The target is an antibiotic biosynthesis monooxygenase from Terriglobia.

Target sequence: MIVLKVDMVVKPGTEEKCREYIHILQENSRQEPGCMLYIGHQSTEDSRKFMFYEQYRDHAALEAHRNAPYFQQYVNAGLDTIMEERSRDLYRAVE

Starting nanobody (both chains numbered sequentially): EVQLVESGGGVVQPGGSLRLSCVASRIPLSSTDVAWYRQTPGNQRDWLATINTLDNTVYADSVKGRFTVSRDNAKNTVYLQMNSLRPEDTALYYCKDQWDEYWGQGTLVTVSS

Here is the predicted structure of the unmutated complex.
């Protein structure tokens, strides 16, 4: 099992659009056979800061997520257009 | 160290064409989505287009039909073909690795008579 944590800061005034993209990405990603968990979050202290917590069965499942049509539409042509900063970090669960 | 290097910028007349190149070292561009952005002074970077690992492309409405992104994995290079250039296309152009968040340093395009 692989955990992906994504941290983002969006451009000023795009917070609502970011929430719209997050809702769509959550709905679609949760239907992927290899996506075990997908939750987007907005910071309580800085409305432009967002975080995704995602779990995938394995690296192949993560790759399938990256190549999904809605990823192209709502990440490549969505979040990427409103993003100021982003980072991604991979984790494994500690047994 | 990972580097993305843009080239091919220059001065061109309205209606002209340019092809920009983005060459990567120490990462295979075939393993990531590559995007083009541009920036004018005092403004944030604007997204233009992305090519994914399956060579599917998406474009901003402002450049759709005029700009084309392509990839040559053997040269570890992504291209931006810019046609029908307008004065408002004048900007510093960047390529970006969308998975690992690496930016190039940019190449300047000036569209003027």
């Amino acid at each position: 099992m692989i955990v992906l944590k994504v941290d983002m800061v969006v451009k000023p005034g795009t917070e609502e659009k970011c929430r719209e993209y997050i809702h769509i990405l959550q709905e679609n990603s949760r239907q992927e056979p290899g996506c075990m968990l997908y939750i987007g979050h907005q910071s309580t202290e800085d409305s432009r800061k967002f975080m995704f917590y995602e779990q995938y069965r394995d690296h192949a499942a993560l790759e399938a997520h990256r190549n999904a049509p809605y990823f192209q539409q709502y990440v490549n042509a969505g979040l990427d257009t409103i993003m100021e900063e982003r980072s991604r970090d991979l984790y494994r669960a500690v047994e | 160290e990972v580097q993305l290097v843009e080239s091919g910028g220059g001065v061109v007349q309205p209606g002209g064409s340019l092809r920009l190149s983005c060459v990567a070292s120490r990462i295979p561009l075939s393993s990531t989505d590559v995007a083009w952005y541009r920036q004018t002074p005092g403004n944030q970077r604007d997204w233009l287009a992305t090519i994914n690992t399956l060579d599917n492309t998406v474009y901003a409405d402002s450049v759709k039909g005029r700009f084309t992104v392509s990839r040559d994995n053997a040269k570890n290079t992504v291209y931006l073909q810019m046609n029908s250039l307008r004065p408002e296309d004048t900007a510093l152009y960047y390529c970006k690795d969308q998975w690992d968040e690496y930016w190039g340093q940019g190449t300047l395009v000036t569209v003027s008579s």

All structures and binding outcomes here are computed predictions, and none was measured in an experiment.

The first design put D33L and E101P into the starting nanobody, which served as the template. D33, in CDR1, hydrogen-bonded to the target's N76, while E101, in CDR3, formed salt bridges with the target's R86 and R88. The design ranked far lower, and no reliable binding pose emerged. Leucine cannot make that side-chain hydrogen bond, and proline removes the charge and constrains the backbone, so either mutation could have been responsible.

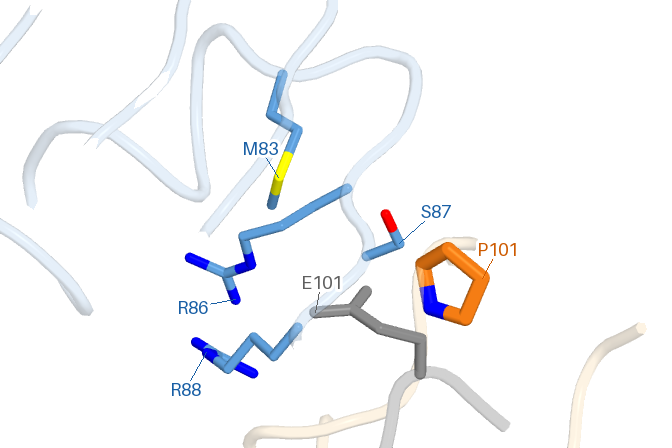
E101P beside target M83, R86, S87 and R88, with the old side chain gray, the new one orange and the target's residues blue. Here and below, any dashes link polar atoms that lie close in one sampled model; only those that persist from model to model count as bonds in the text.

Next came S31A in CDR1 and T53E in CDR2. The backbone of S31 hydrogen-bonded to target R66, and T53 to target N67. This pair ranked lower than the template. A31 kept the backbone bond, but E53 traded the N67 bond for a salt bridge with R66 and sat close to the target's negative E63. Repulsion and the lost bond may have outweighed the salt bridge, though T53E was not tried alone.

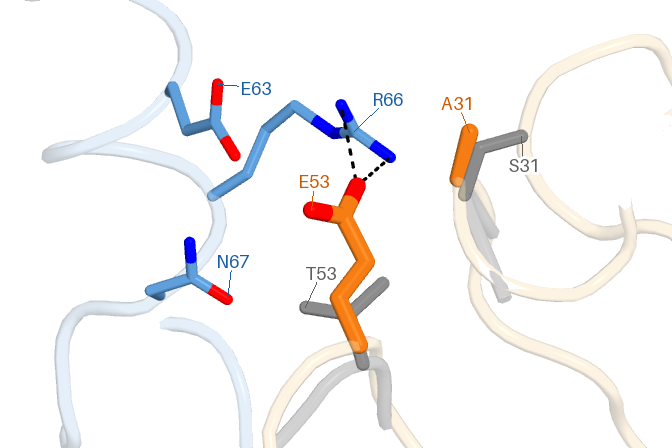
T53E and S31A with target E63, R66 and N67.

V58A shortened a CDR2 side chain that rested against Q72, N76 and A77 on a target helix. It ranked far lower. Alanine only grazed Q72 and A77, which suggests that valine's branched, nonpolar bulk was needed to fill the space against the helix.

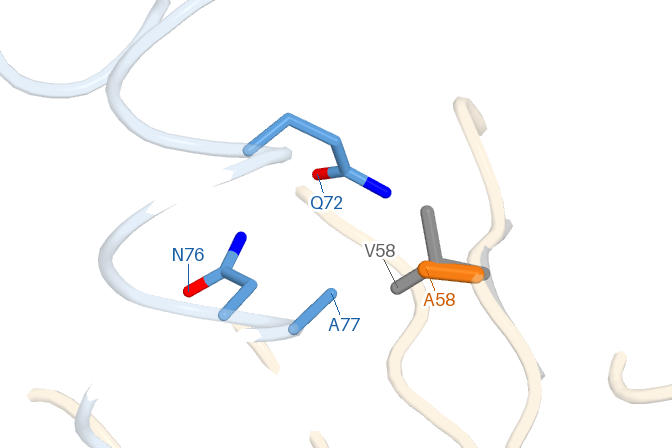
V58A next to target Q72, N76 and A77.

W99S changed a CDR3 tryptophan that lay against target L62, R66 and R88 and hydrogen-bonded to R88 through its backbone. The result ranked far below the template, with no dependable placement on the target. An indole ring offers a broad surface for leucine and arginine side chains to lie on, and serine was probably much too small to replace it.

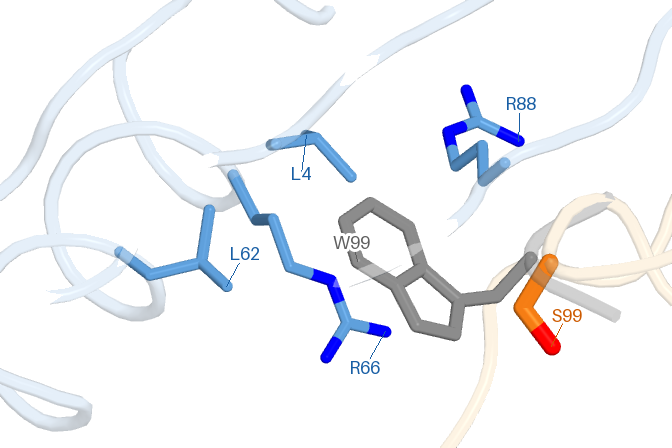
W99S overlaid on the template's pose, with target L4, L62, R66 and R88.

D100N removed the charge from the neighboring CDR3 residue, which had no consistent contact with the target. The ranking was essentially unchanged, and the template was kept. Asparagine found no lasting partner either, so the charge here seemed to matter little.

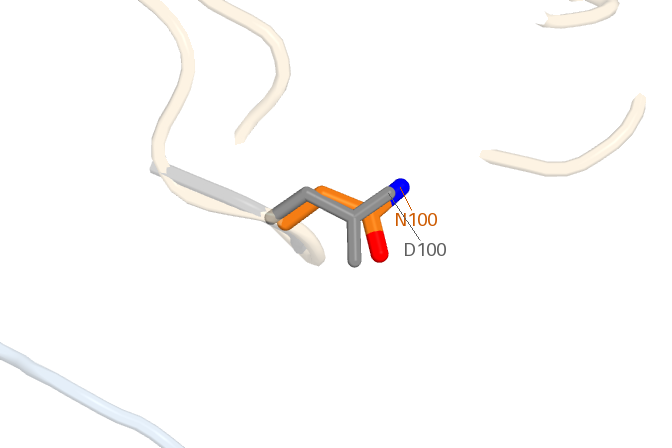
D100N, with no target residue near enough to be drawn.

In CDR2, T50H replaced a threonine that sat against target N76. This design ranked much lower. Histidine still touched N76 and even added a hydrogen bond to it, but the backbone bonds from binder S31 to target R66 and from binder Q98 to target R86 disappeared. The larger ring may have nudged the nanobody out of position, costing more elsewhere than it gained locally.

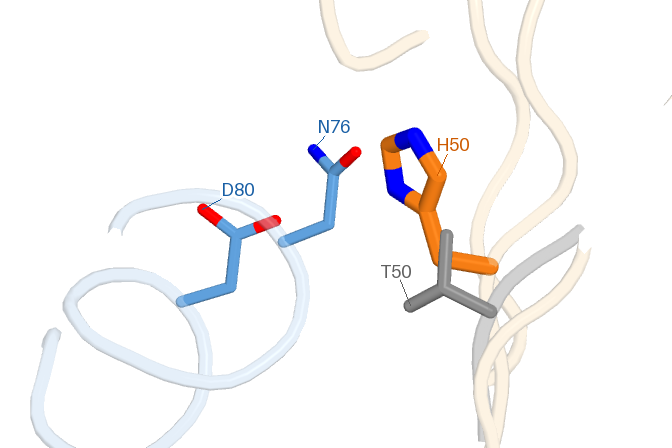
T50H beside target N76 and D80.

Another CDR2 design combined N52L and T53S. N52 only brushed target Q72 and N76, and T53 held the hydrogen bond to target N67. It ranked far lower and could not be docked with confidence. Such light contacts explain little about N52, though its polar side chain may have helped shape the loop.

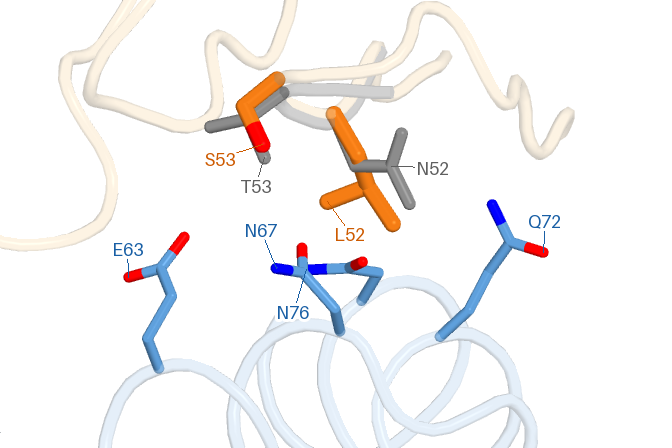
N52L and T53S overlaid on the template's pose, with target E63, N67, Q72 and N76.

N52I and T53L made the same positions, by the target's Q72, N76 and N67, both hydrophobic. The pair also ranked far lower, without a trustworthy pose. Neither new side chain can hydrogen-bond, a plausible drawback on a patch lined with amides, but their effects could not be separated.

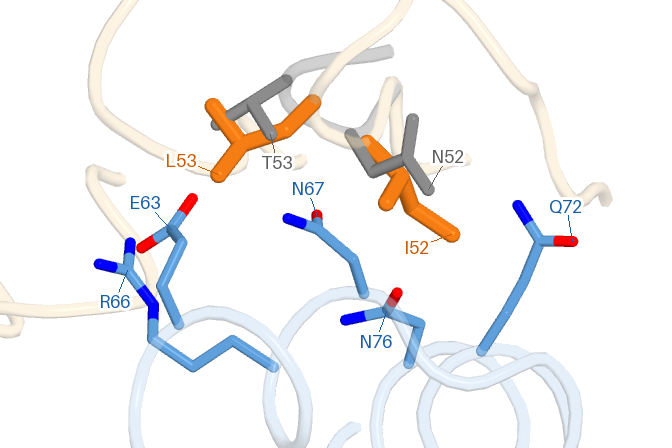
N52I and T53L overlaid on the template's pose, with target E63, R66, N67, Q72 and N76.

L54K put a positive charge in place of a CDR2 leucine that leaned on target N67. It ranked higher and became the new template. Lysine hardly touched N67, while in CDR3, K96 gained contact with target M83. The local contacts do not explain the gain, although lysine may suit a polar, partly exposed spot better than leucine does.

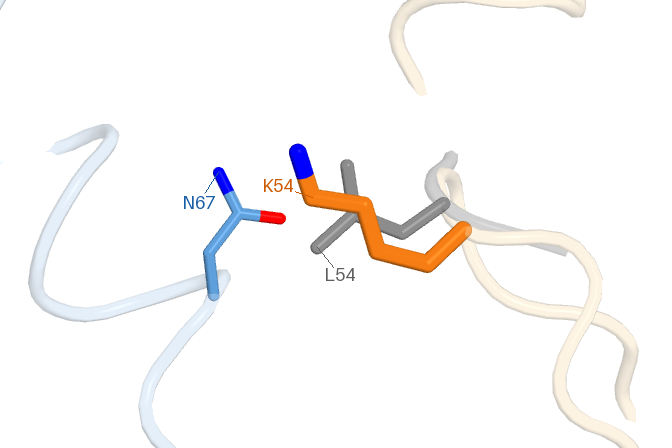
L54K next to target N67.

T53S and N56T were then made in this template, where T53 hydrogen-bonded to target N67 and the backbone of N56 to target Q72. The design ranked lower. Serine preserved the N67 bond, but T56 made only glancing contact with Q72, and binder V58 lost its packing on that residue too. The weakened hold on Q72 was the likelier cause, perhaps because branched threonine favors a different loop shape from asparagine.

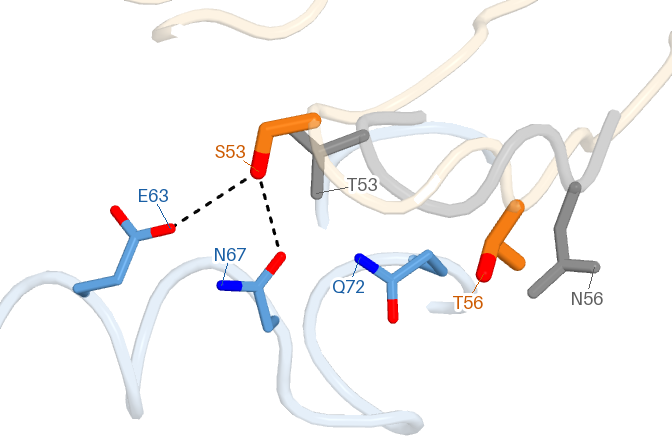
T53S and N56T with target E63, N67 and Q72.

W99Y and E101D went into CDR3 together. In this template W99 rested on target R66, while E101 lay along target R86, S87 and R88 and paired with both arginines. The combination ranked far lower. Tyrosine reached R66 and the target's F71, with a backbone bond to R88, but the shorter D101 paired only with R86, and binder N56 lost its bond to target Q72. The smaller ring, the shorter acid or both may have unsettled the fit.

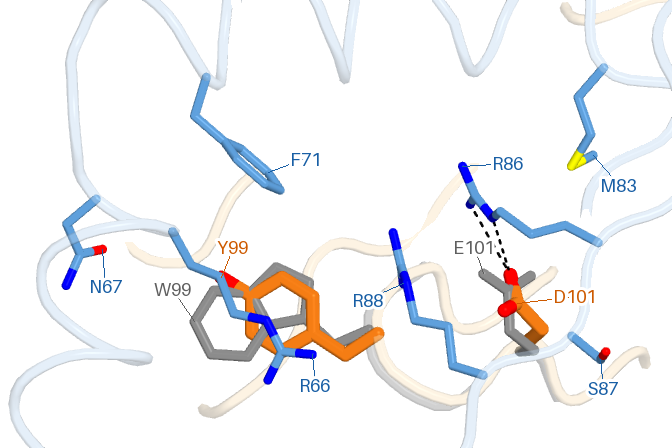
W99Y and E101D with target R66, N67, F71, R86 and R88.

N52H and T53S revisited the light contact of N52 with target Q72 and N76 and the bond from T53 to target N67. This ranked far below the template, and the model found no convincing pose. Since serine had kept the N67 bond in another design, suspicion fell on position 52, although no mutation there was tested alone.

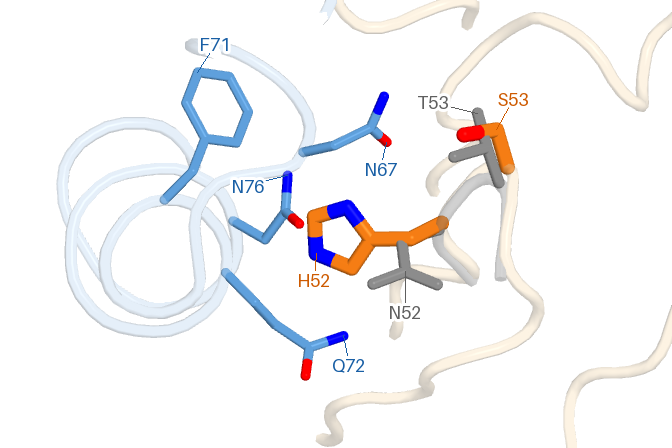
N52H and T53S overlaid on the template's pose, with target N67, F71, Q72 and N76.

The next design paired K96W with E101D in CDR3. K96 touched target M83 but held its positive charge close to target R86, and E101 formed salt bridges with R86 and R88. It ranked higher, and both mutations joined L54K in the template. W96 spread across target D80, M83 and R86, while D101 kept the R86 salt bridge and still touched R88. Binder Q98 gained packing on target F71 and D80 but lost its backbone bond to R88, and binder W99 reached target N67. Replacing a repulsive charge with a broad ring is a plausible explanation, though the gain belonged to the pair.

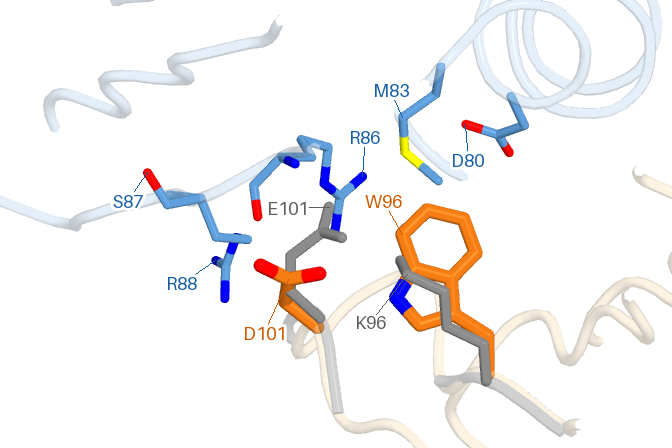
K96W and E101D with target D80, M83, R86, S87 and R88.

Q98V altered that CDR3 glutamine, which now lay against target F71 and D80, hydrogen-bonded to D80 and made a backbone bond to target R86. The design ranked far lower, with its position on the target uncertain. Valine has neither glutamine's reach nor its amide, so it probably could not serve both F71 and D80.

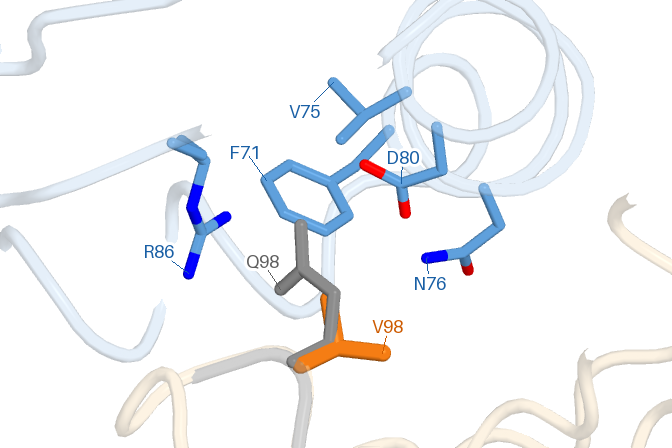
Q98V overlaid on the template's pose, with target F71, V75, N76, D80 and R86.

W96R came with D100N. W96 covered target D80, M83 and R86, whereas D100 only skimmed target R88. Together they ranked much lower. R96 touched M83 and hydrogen-bonded to the backbone of R86, but brought positive charge back beside that arginine, and N100 had no stable contact. Some earlier backbone bonds returned, yet binder Q98 lost its packing on target F71 and D80, and binder N56 its bond to target Q72. Because D100N had been neutral on the starting template, W96R was the more likely cause.

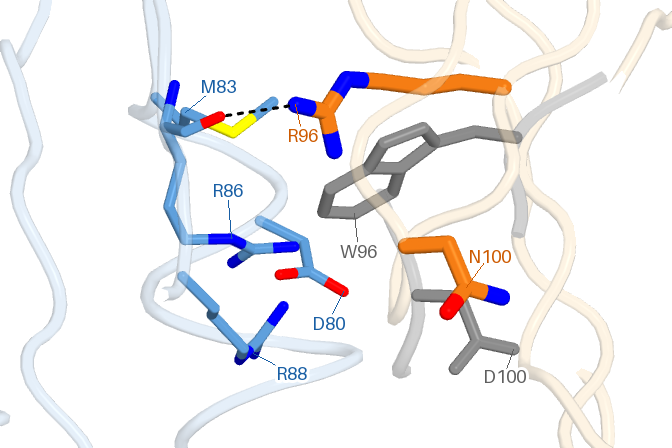
W96R and D100N with target D80, M83, R86 and R88.

W96D placed a negative charge on the same patch of target D80, M83 and R86. It ranked far lower and gave no reliable pose. Aspartate might have complemented R86, but it offers little surface to M83 and could be repelled by D80. Taken with the lysine and arginine designs, this suggested that the site preferred a large, uncharged side chain to either charge.

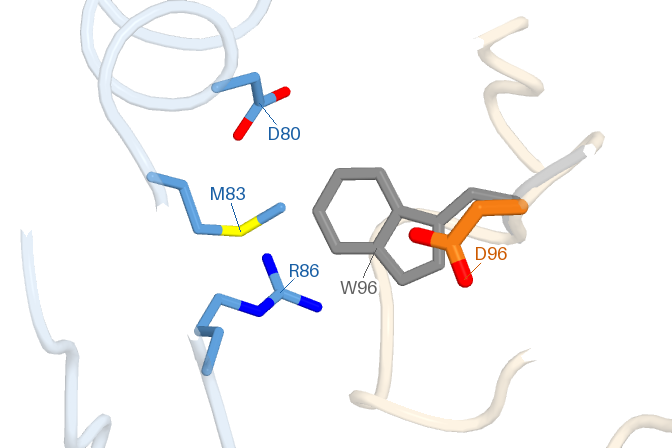
W96D overlaid on the template's pose, with target D80, M83 and R86.

K54N and D100Y changed residues at the fringe of the interface, in faint contact with target N67 and R88 respectively. The design ranked far lower. N54 still only grazed N67, and Y100 found no steady partner. Binder W99, however, lost target E63 and N67 and settled against R88. Tyrosine may have disturbed its neighbor, or the lysine's charge may have mattered, and the contacts could not decide between them.

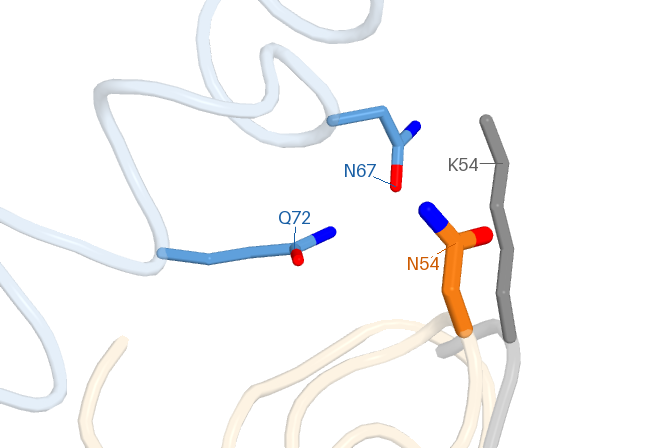
K54N near target N67 and Q72.

W99F was combined with D100L. W99 lay against target E63, R66 and N67 with a backbone bond to target R88, which D100 hardly touched. This pair ranked far below the template and had no well-defined pose. Like the serine and tyrosine designs, it was consistent with a need for the full indole at position 99, though leucine may also have disrupted the loop.

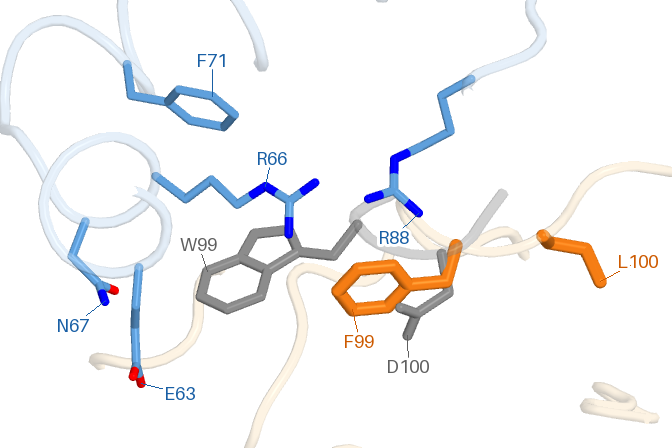
W99F and D100L overlaid on the template's pose, with target E63, R66, N67, F71 and R88.

D33F swapped the CDR1 aspartate that hydrogen-bonded to target N76 for an aromatic ring. It ranked far lower. Phenylalanine packed against target R66, F71 and N76, and binder W99 gained target L62 and R88. But the N76 bond was gone, as were the binder's contacts from Y37 to target M83, N56 to Q72 and Q98 to F71. The ring probably crowded a site better suited to a small hydrogen-bonding group.

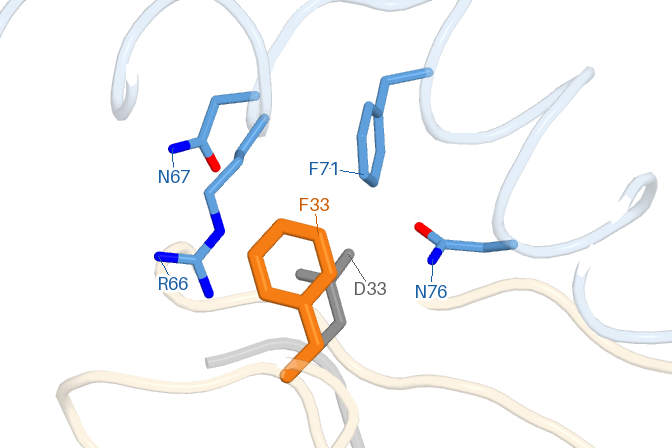
D33F with target R66, N67, F71 and N76.

The best design overall carried L54K, K96W and E101D. It ranked higher than the starting nanobody, and its interface was predicted with confidence.

Final sequence: EVQLVESGGGVVQPGGSLRLSCVASRIPLSSTDVAWYRQTPGNQRDWLATINTKDNTVYADSVKGRFTVSRDNAKNTVYLQMNSLRPEDTALYYCWDQWDDYWGQGTLVTVSS

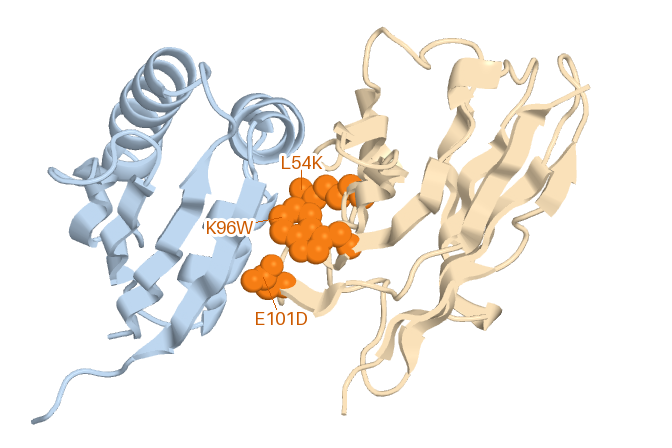
The final complex, with the target pale blue, the nanobody pale orange and the side chains that differ from the start as orange spheres.

Against this target, the predictions favor a CDR3 with large aromatic side chains and well-placed polar ones. That means tryptophan at binder position 96 over the target's D80, M83 and R86, tryptophan at 99 against its E63, R66 and N67, and glutamine at 98 reaching its F71 and D80. An acid at binder 101 pairs with target R86, though aspartate was favored only alongside W96.

Along the target's helices, the predictions favor compact side chains: binder D33 and T50 at target N76, T53 at N67, N56 at Q72, and V58 against Q72 and A77. Binder N52 appears worth keeping despite its light contact, and lysine is preferred to leucine at 54. The framework also contributes in the model, with Y37, W47 and W103 meeting target D80, T81 and M83, and Q44, R45 and D46 engaging target K11 and E84, but none of these was mutated.

The changes to avoid, on these predictions, are a charge at binder position 96, smaller side chains at 58, 98 or 99, rings at 33 or 50, and probably an acid at 53 near target E63. New local contacts were a poor guide on their own, since several designs that gained them lost established ones elsewhere and ranked lower.